The target is a PadR family transcriptional regulator from Bacillales.

Target sequence: MNSLAYAILGVVSRTPVSGYDLGKRLELLWAANLSQIYPILSKLEEKELVRYELIEQIGKPNKKKYYVTEKGTQKLRTWIQEIPAEPIIRDEFIIKFYSIWLTDSEVAIQLLNNRKKIYLKKQQHFSEEVKKMEEDPTIDPTDKTLNHFSRYLLLTRRIRIFQFELDWCDDVLRLINQHN

Starting nanobody sequence: QVQLQESGGGLVQPGGSLRLSCAASGLTYMINAMGWFRQAPGKEREFVAMINWLGDYTDYADSVKGRFTISRDNGKNTVYLQMDSLKPEDTAVYYCAASLRLLFRRLKESDVDSWGQGTQVTVSS

Here is the predicted structure of the unmutated complex.
Amino acid sequence: MNSLAYAILGVVSRTPVSGYDLGKRLELLWAANLSQIYPILSKLEEKELVRYELIEQIGKPNKKKYYVTEKGTQKLRTWIQEIPAEPIIRDEFIIKFYSIWLTDSEVAIQLLNNRKKIYLKKQQHFSEEVKKMEEDPTIDPTDKTLNHFSRYLLLTRRIRIFQFELDWCDDVLRLINQHN
Amino acid sequence: QVQLQESGGGLVQPGGSLRLSCAASGLTYMINAMGWFRQAPGKEREFVAMINWLGDYTDYADSVKGRFTISRDNGKNTVYLQMDSLKPEDTAVYYCAASLRLLFRRLKESDVDSWGQGTQVTVSS
């Protein structure tokens, strides 16, 4: 099983979910589209790590709601205890900026502003998720004994990473403007 | 661990102004929100104001709205409470509070992970 399969298993383990809604919930862990998700769900079901129930919808096709099995929970529990692989980060902006000396400041400003736009949108998105968790009276995101704790920590960590990226872009924009 | 140091308290006449400061040190990168609570003699400690570390969420107790302004210093882990149009009812020990847990809702005492020692504000003619 690959990391996306374990990410899907992890999301289903937290709460029963449709394949469609899985895509939204995976955004924190592993960007994936439905064409990547549905084959993995089928394989997880074949291995008896998840099961589904058909849910009737008025005016819409029936949807599969996926549940983790005991076998699925144990598989995930074992995998969590293994040392994770070193992360691989690929960021095309970094490659372009490394060679920015081959261009002019207008290109650098454009690249930086585009990067800011991307991270502003991401930060707003994840901030809305944190806000929903904090406003929900049935959720205590800071209780270490509940499944919400780790998700809250990962969400707030993401927001801090995005803010670092935004601040770095602003700092570089200020440096470029000082030398113009 | 986070340590908090308040300053700026004192004696002021009704209608006057004071500015409280709270500087955080230690594991400051883990602070999600900072704010102020106050405790008058013989009363329970009550929420006054808060601001999150992003600066995009603030909240105020109804009793201080329009008179008090919370702000934070860019690039520093310091928050300020500007208190204008002070009333005798504002007399209290003001405590800086930090939470490692909440970004987008009003702090309760149970959400606070670190407290300052308190600074006295006295509004008296």
């Amino acid at each position: 099983m690959n990391s996306l399969a374990y990410a899907i298993l992890g999301v289903v383990s937290r709460t029963p979910v449709s394949g469609y809604d899985l895509g939204k919930r995976l955004e924190l862990l592993w960007a994936a589209n439905l064409s990547q998700i549905y084959p993995i769900l089928s394989k997880l079901e074949e291995k008896e790590l998840v099961r589904y129930e058909l849910i009737e919808q008025i005016g819409k096709p029936n949807k599969k709601k996926y549940y983790v099995t005991e076998k699925g929970t144990q598989k995930l529990r074992t995998w969590i205890q293994e040392i994770p692989a070193e992360p691989i980060i690929r960021d095309e902006f970094i490659i372009k900026f490394y060679s920015i000396w081959l261009t002019d400041s207008e290109v650098a400003i454009q690249l930086l502003n585009n990067r800011k736009k991307i991270y502003l949108k991401k930060q707003q998105h994840f901030s809305e998720e944190v806000k929903k968790m904090e406003e929900d009276p049935t959720i205590d995101p800071t209780d270490k004994t509940l499944n919400h704790f780790s998700r809250y920590l990962l969400l707030t960590r993401r927001i801090r990473i995005f803010q670092f990226e935004l601040d770095w872009c602003d700092d570089v924009l200020r440096l470029i403007n000082q030398h113009n | 661990q986070v340590q908090l140091q308040e300053s700026g308290g004192g004696l002021v006449q009704p209608g006057g102004s004071l500015r409280l400061s709270c500087a955080a040190s230690g594991l400051t990168y883990m602070i999600n929100a900072m704010g102020w609570f106050r405790q008058a003699p013989g009363k329970e400690r009550e929420f006054v104001a808060m601001i999150n570390w992003l600066g995009d969420y603030t909240d105020y107790a109804d009793s201080v709205k329009g008179r008090f302004t919370i702000s934070r210093d860019n690039g520093k882990n310091t928050v300020y409470l500007q208190m204008d149009s002070l009333k005798p009812e504002d007399t209290a020990v003001y405590y800086c509070a930090a939470s490692l847990r909440l970004l987008f809702r009003r702090l309760k005492e149970s959400d606070v992970d670190s407290w300052g020692q308190g600074t006295q504000v006295t509004v008296s003619s």

Every structure, contact and outcome described here was computed, and none was measured in a laboratory.

Step 1 combined three mutations in the nanobody: p.Ile31Val and p.Asn32Trp in the first binding loop, CDR1, and p.Phe104Ala in the third, CDR3. (Numbers run sequentially along each chain, not by an antibody scheme.) The result was a large predicted loss, so the starting design remained the running best. In that design, binder Ile31 made a backbone hydrogen bond to target Arg160, and Asn32 also hydrogen-bonded to Arg160. Phe104 lay against target Ser127, Val130, Lys131 and Glu134, with a backbone hydrogen bond to Glu134. The triple variant had no reliable modelled placement, so its own contacts are unknown. Alanine offers far less surface than phenylalanine, which may have contributed, but the three changes cannot be separated.

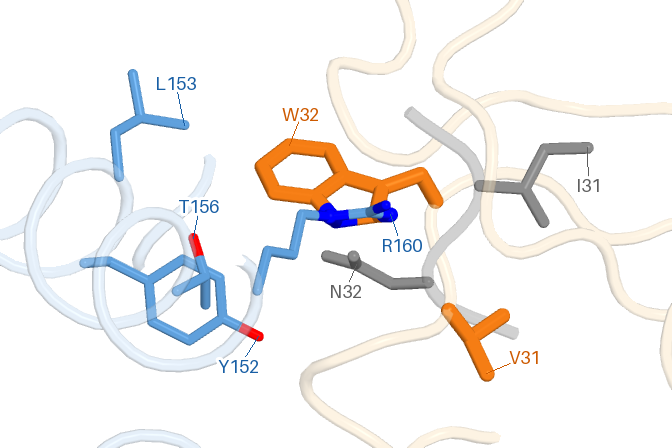
Close-up of p.Asn32Trp and p.Ile31Val near target Tyr152, Leu153, Thr156 and Arg160, with old side chains gray, new ones orange and target residues blue. Each close-up shows one of several predicted models, with close polar atoms joined by dashes; some don't hold up in repeat predictions, and the text doesn't count them.

Step 2 returned to the starting design and combined p.Met30Tyr in CDR1 with p.Arg101Ser and p.Leu103Val in CDR3. It came out far behind in the prediction and was not carried forward. Met30 had only grazed target Arg160. Arg101 had rested against target Thr142 while its backbone hydrogen-bonded to Tyr152, and Leu103 had made a backbone hydrogen bond to Glu134. The variant's pose was too uncertain to show what replaced these contacts. Serine is much shorter than arginine and uncharged, so reach toward Thr142 was probably lost, though the blame cannot be assigned to one mutation.

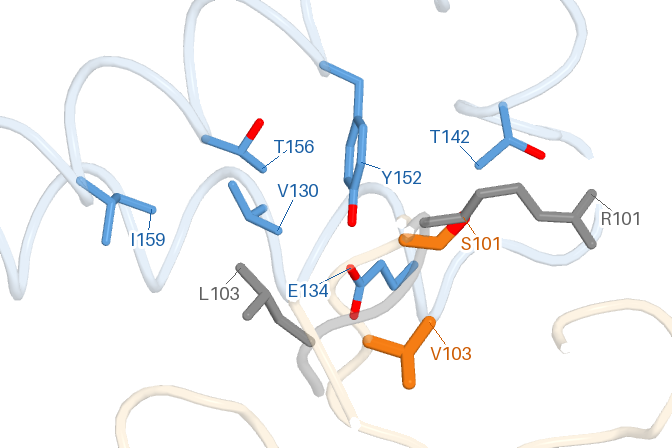
Close-up of p.Leu103Val and p.Arg101Ser, laid onto the earlier design's pose, with target Val130, Glu134, Thr142, Tyr152, Thr156 and Ile159.

Step 3 made a single mutation, p.Phe104Leu, in CDR3. Predicted binding was greatly reduced, and the running best stood. Phe104 was the residue lying across target Ser127, Val130, Lys131 and Glu134. No trustworthy pose came back for the leucine version. Leucine is also greasy but lacks an aromatic ring, so the inference is that water-avoiding character alone was not enough here.

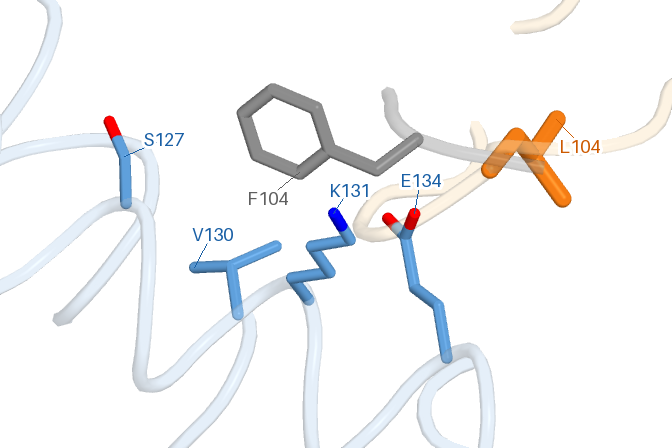
Close-up of p.Phe104Leu, laid onto the earlier design's pose, with target Ser127, Val130, Lys131 and Glu134.

Step 4 tested p.Tyr29Leu in CDR1. Predicted binding was essentially unchanged, and the running best was kept. Before and after, residue 29 made the same backbone hydrogen bond to target Arg160, and binder Trp53 gained a contact with target Ile159. Because the backbone made the bond, swapping the side chain probably mattered little.

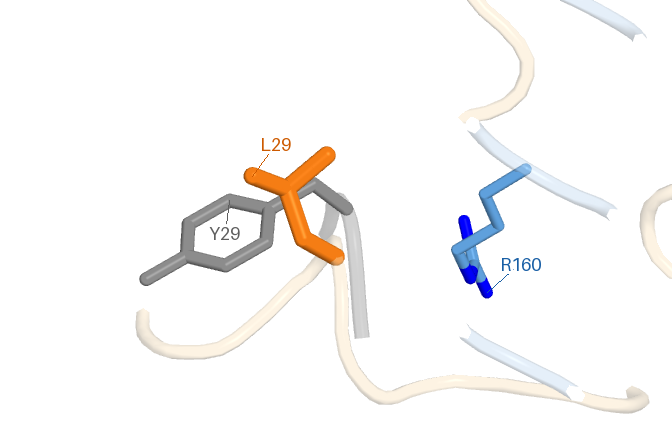
Close-up of p.Tyr29Leu with target Arg160.

Step 5 joined p.Asn32Lys in CDR1 to p.Leu102Gln and p.Phe104Asp in CDR3. This was predicted to weaken binding severely, and the design was dropped. Asn32 had hydrogen-bonded to target Arg160, Leu102 had rested on Glu134, and Phe104 had covered its patch on the helix. The new contacts could not be modelled with confidence. Two charge clashes are plausible, lysine near Arg160 and aspartate near Glu134, but the combination does not show which change did the harm.

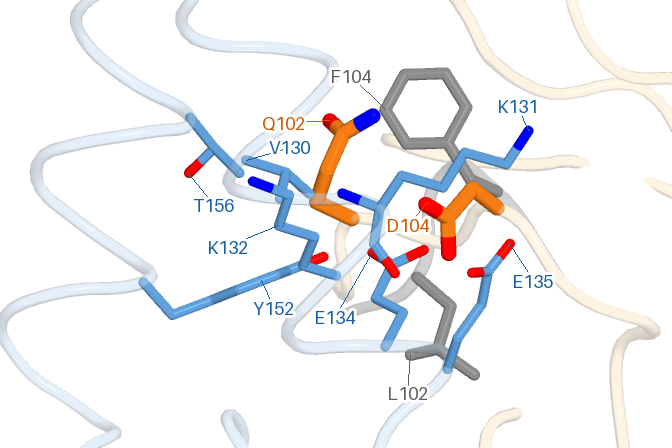
Close-up of p.Phe104Asp and p.Leu102Gln, laid onto the earlier design's pose, with target Val130, Lys131, Lys132, Glu134, Glu135, Tyr152 and Thr156.

Step 6 changed one CDR3 residue, p.Leu103Arg. It was a predicted loss, though not among the largest, and the running best did not change. Leu103 had touched target Glu134 through a backbone hydrogen bond. An arginine might have been expected to pair with that acidic residue, yet no dependable pose supported this. A long, charged side chain in place of a compact, greasy one perhaps fitted poorly.

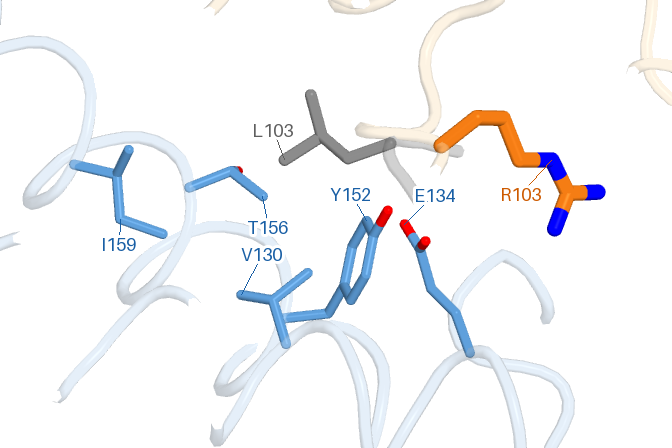
Close-up of p.Leu103Arg with target Val130, Glu134, Tyr152, Thr156 and Ile159.

Step 7 came back to position 104 with p.Phe104Thr alone. The prediction was again a large loss, leaving the running best in place. The phenylalanine's contacts with target Ser127, Val130, Lys131 and Glu134 had no confidently modelled counterpart in the variant. Threonine is smaller, more polar and not aromatic, so it probably could not cover the same surface.

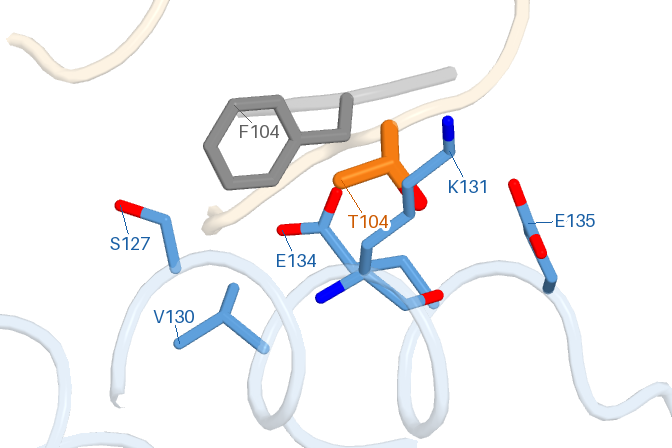
Close-up of p.Phe104Thr, laid onto the earlier design's pose, with target Ser127, Val130, Lys131, Glu134 and Glu135.

Step 8 put together p.Ile31Trp in CDR1, p.Trp53Asp in the second loop, CDR2, and p.Phe104Asp in CDR3. Predicted binding fell sharply, and the trio was discarded. Trp53 had rested on target Arg160 and Gln163, Ile31 had offered its backbone to Arg160, and Phe104 had filled its usual place. The variant's arrangement was unclear. Two aromatic side chains gave way to small acidic ones, which likely removed contact surface, but the individual effects remain mixed.

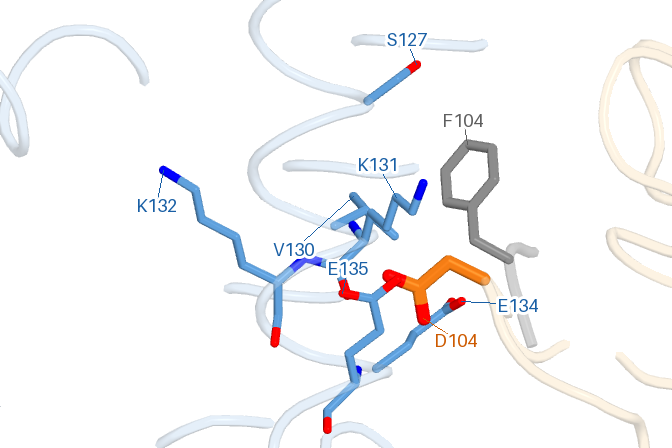
Close-up of p.Phe104Asp, laid onto the earlier design's pose, with target Ser127, Val130, Lys131, Lys132, Glu134 and Glu135.

Step 9 combined p.Tyr29Ser and p.Met30Ile in CDR1 with p.Leu102Phe in CDR3. It came out ahead in the prediction and became the running best. Ser29 kept the backbone hydrogen bond to target Arg160, and Ile30 made only slight contact with Leu153 and Arg160. Phe102 still touched Glu134, and it added contact with Pro141 and a backbone hydrogen bond to Tyr152. Nearby, binder Arg101 gained a hydrogen bond to the backbone of Pro141 and a contact with Phe149, while Asn32 exchanged its hydrogen bond to Arg160 for contact with Thr156. The larger aromatic at 102 may have helped, but the three mutations were never separated.

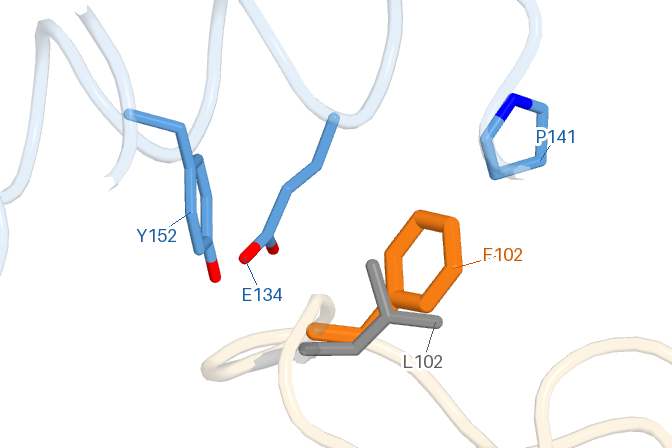
Close-up of p.Leu102Phe with target Glu134, Pro141 and Tyr152.

Step 10 altered this new running best with p.Ser29Tyr in CDR1, p.Trp53Phe in CDR2 and p.Lys108Arg in CDR3. The outcome was a predicted loss, and none of the three was retained. Tyr29 preserved the backbone hydrogen bond to target Arg160. Phe53 still rested on Arg160 but no longer on Gln163, as might follow from its smaller ring system. Residue 108 had no steady target contact either way. Arg101 also lost its contacts with Pro141 and Phe149, so no single change can be held responsible.

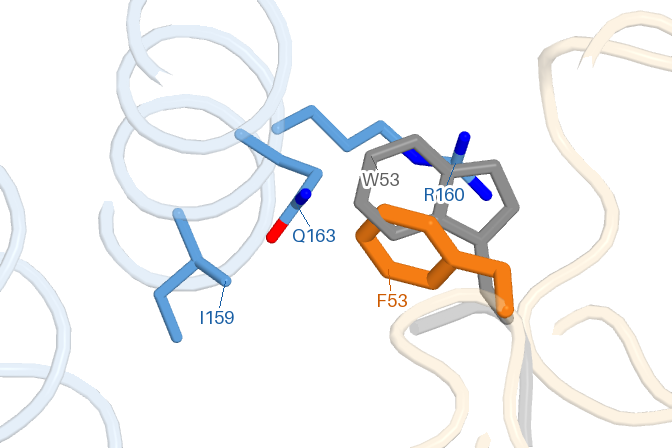
Close-up of p.Trp53Phe with target Ile159, Arg160 and Gln163.

Step 11 tried p.Thr28Gly in CDR1. Predicted binding was reduced, and Thr28 stayed. Threonine had only brushed target Arg160, and glycine, which has no side chain, made no steady contact. Around it, Ser29 lost its backbone hydrogen bond to Arg160 and Arg101 lost its bond to the Pro141 backbone, although Asn32 regained a hydrogen bond to Arg160. The loss of even a small side chain may have disturbed the neighboring contacts.

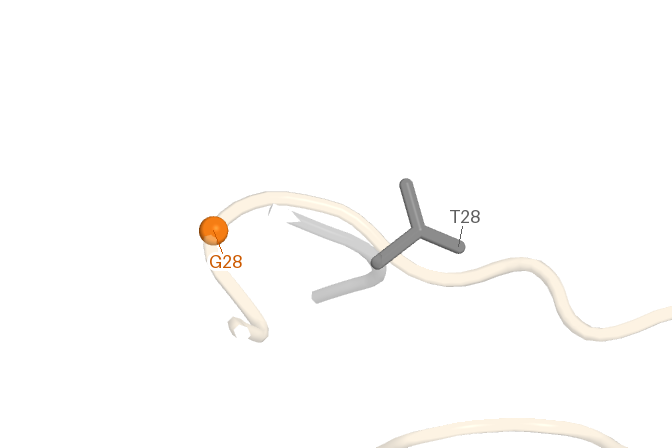
Close-up of p.Thr28Gly, with the old binder laid onto the new pose and no target residue near enough to be drawn.

Step 12 replaced the small polar residue at 29 with an aromatic one, p.Ser29Phe. This was predicted to impair binding, and the running best carried on unaltered. Ser29 had made a backbone hydrogen bond to target Arg160, but the phenylalanine version had no firmly placed contacts. Its greater bulk may have been unwelcome in this design, even though the earlier exchange of tyrosine for leucine had made no difference.

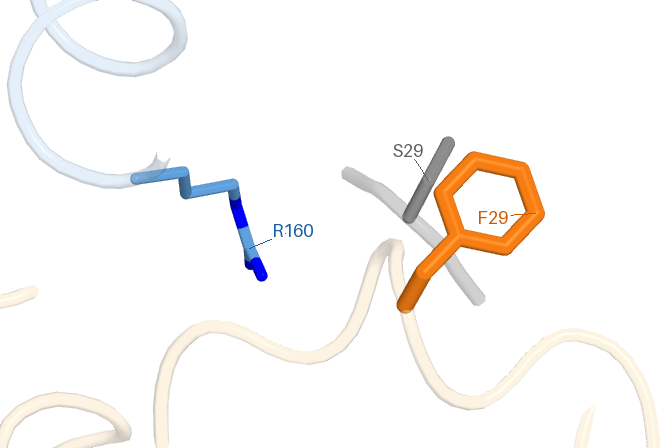
Close-up of p.Ser29Phe with target Arg160.

Step 13 made one CDR1 mutation, p.Ile31Thr. Predicted binding was improved, and threonine entered the running best. Residue 31 kept its backbone hydrogen bond to target Arg160, while Asn32 regained its own hydrogen bond there. In CDR3, Leu100 gained contact with Phe149, and Arg101 exchanged a backbone hydrogen bond to Tyr152 for side-chain contact with it. A more polar side chain may suit this spot near a charged arginine, though the model showed no direct bond from the threonine side chain.

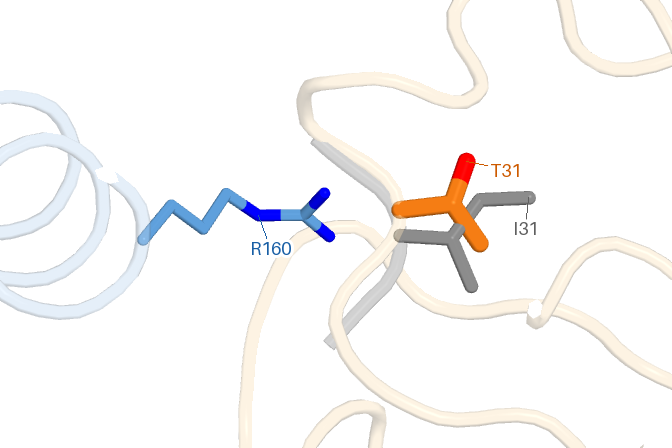
Close-up of p.Ile31Thr with target Arg160.

Step 14 exchanged one aromatic for another in CDR3, p.Phe104Trp. It was a predicted gain, and tryptophan was carried forward. Trp104 still covered target Ser127, Val130 and Lys131, but gave up the contacts with Glu134, including the backbone hydrogen bond. Meanwhile Arg101 formed a salt bridge with Asp140, and Leu100 moved from Phe149 to Thr142. Tryptophan's larger aromatic surface, together with the new charge pairing, plausibly outweighed what was lost.

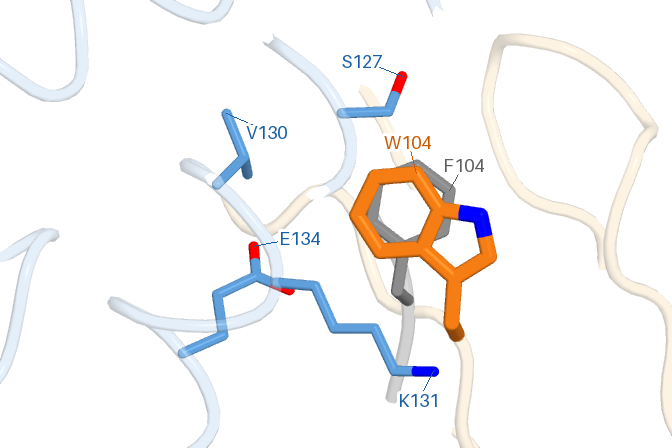
Close-up of p.Phe104Trp with target Ser127, Val130, Lys131 and Glu134.

Step 15 brought together p.Ser29Gln in CDR1, p.Trp53Asp in CDR2 and p.Arg101Met in CDR3. Predicted binding was reduced by a wide margin, and the running best was untouched. Arg101 had paired with target Asp140 and rested on Pro141, while Trp53 had lain against Arg160 and Gln163. The variant could not be placed reliably. Methionine carries no charge, so it could not have kept the salt bridge, but the other two mutations may share the blame.

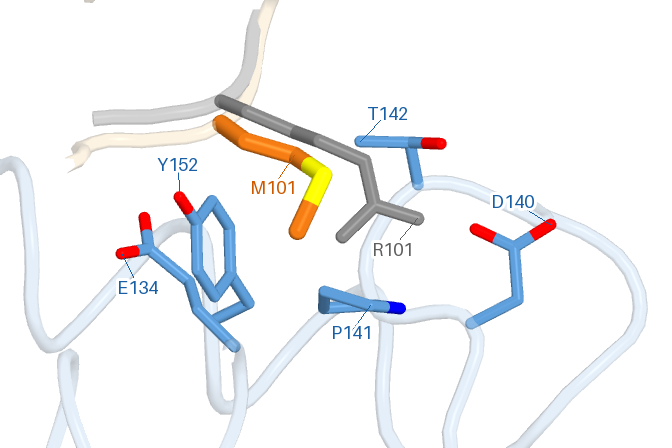
Close-up of p.Arg101Met with target Glu134, Asp140, Pro141, Thr142 and Tyr152.

Step 16 trimmed the recently introduced threonine with p.Thr31Ala. The prediction showed a large loss, and Thr31 was kept. Ala31 retained the backbone hydrogen bond to target Arg160, while neighboring Ser29 lost its own. Alanine lacks threonine's polar hydroxyl group, which may matter, but the contacts do not account for so large a drop.

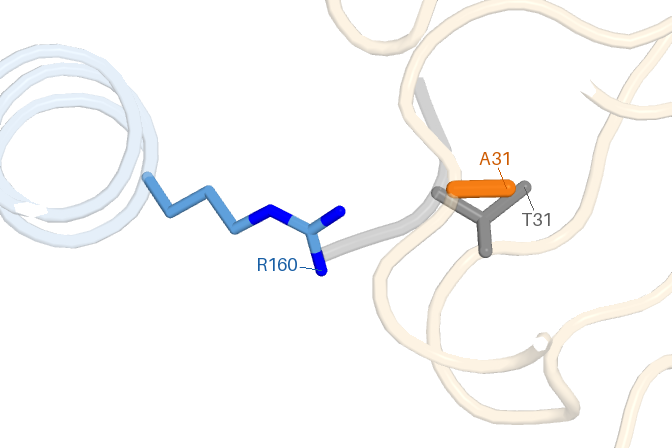
Close-up of p.Thr31Ala with target Arg160.

Step 17 removed a side chain from CDR3 with p.Leu100Gly. Predicted binding was unchanged, and the running best kept its leucine. The leucine's contact with target Thr142 disappeared, but the backbone hydrogen bond to Tyr152 remained. That side-chain contact probably contributed little.

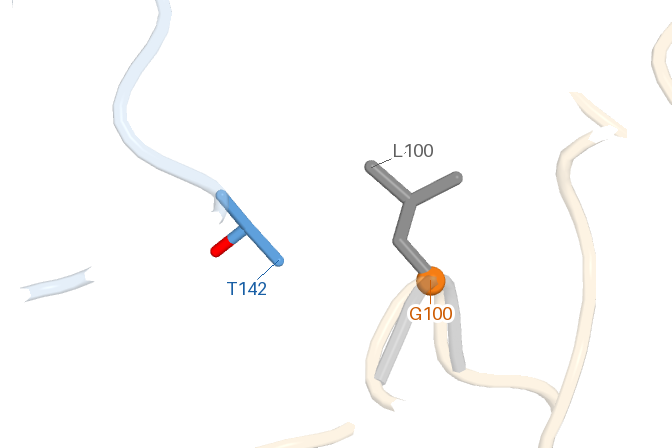
Close-up of p.Leu100Gly with target Thr142.

The overall best was therefore the design from step 14, a large predicted gain over the start. It carried p.Tyr29Ser, p.Met30Ile, p.Ile31Thr, p.Leu102Phe and p.Phe104Trp.

Best design sequence: QVQLQESGGGLVQPGGSLRLSCAASGLTSITNAMGWFRQAPGKEREFVAMINWLGDYTDYADSVKGRFTISRDNGKNTVYLQMDSLKPEDTAVYYCAASLRFLWRRLKESDVDSWGQGTQVTVSS

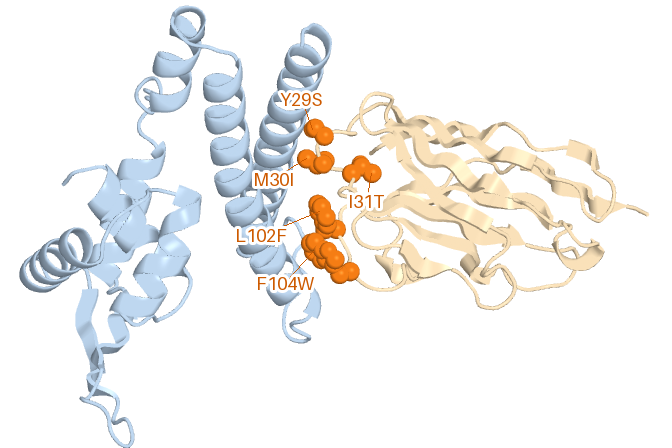
The whole complex of the best design, with the target pale blue, the binder pale orange and the side chains that differ from the start shown as orange spheres.

For this target, the predictions favored a large aromatic residue at binder position 104, set against target Ser127, Val130 and Lys131. Tryptophan came out ahead of phenylalanine, while leucine and threonine each brought a large loss on their own. Alanine and aspartate appeared only in losing combinations, so they are best avoided, with less certainty.

CDR1 met target Arg160 largely through its backbone, yet its side chains still mattered. At 31, threonine was favored over isoleucine and strongly over alanine. At 29, serine was favored over phenylalanine, and at 28, threonine over glycine. Asn32 hydrogen-bonded to Arg160 in the best design, but it was replaced only alongside other mutations, so its importance is likely rather than shown.

Elsewhere in CDR3, an arginine at 101 could pair with target Asp140, and a phenylalanine at 102 belonged to a favored combination; neither was tested alone. Position 103 favored leucine over arginine, whereas 100 tolerated the loss of its side chain. In CDR2, Trp53 is worth keeping against Arg160 and Gln163, since both phenylalanine and aspartate appeared there only in losing combinations, though never by themselves. In short, the predictions favored broad aromatic cover on the helix, a positive charge facing Asp140 and small polar residues beside Arg160.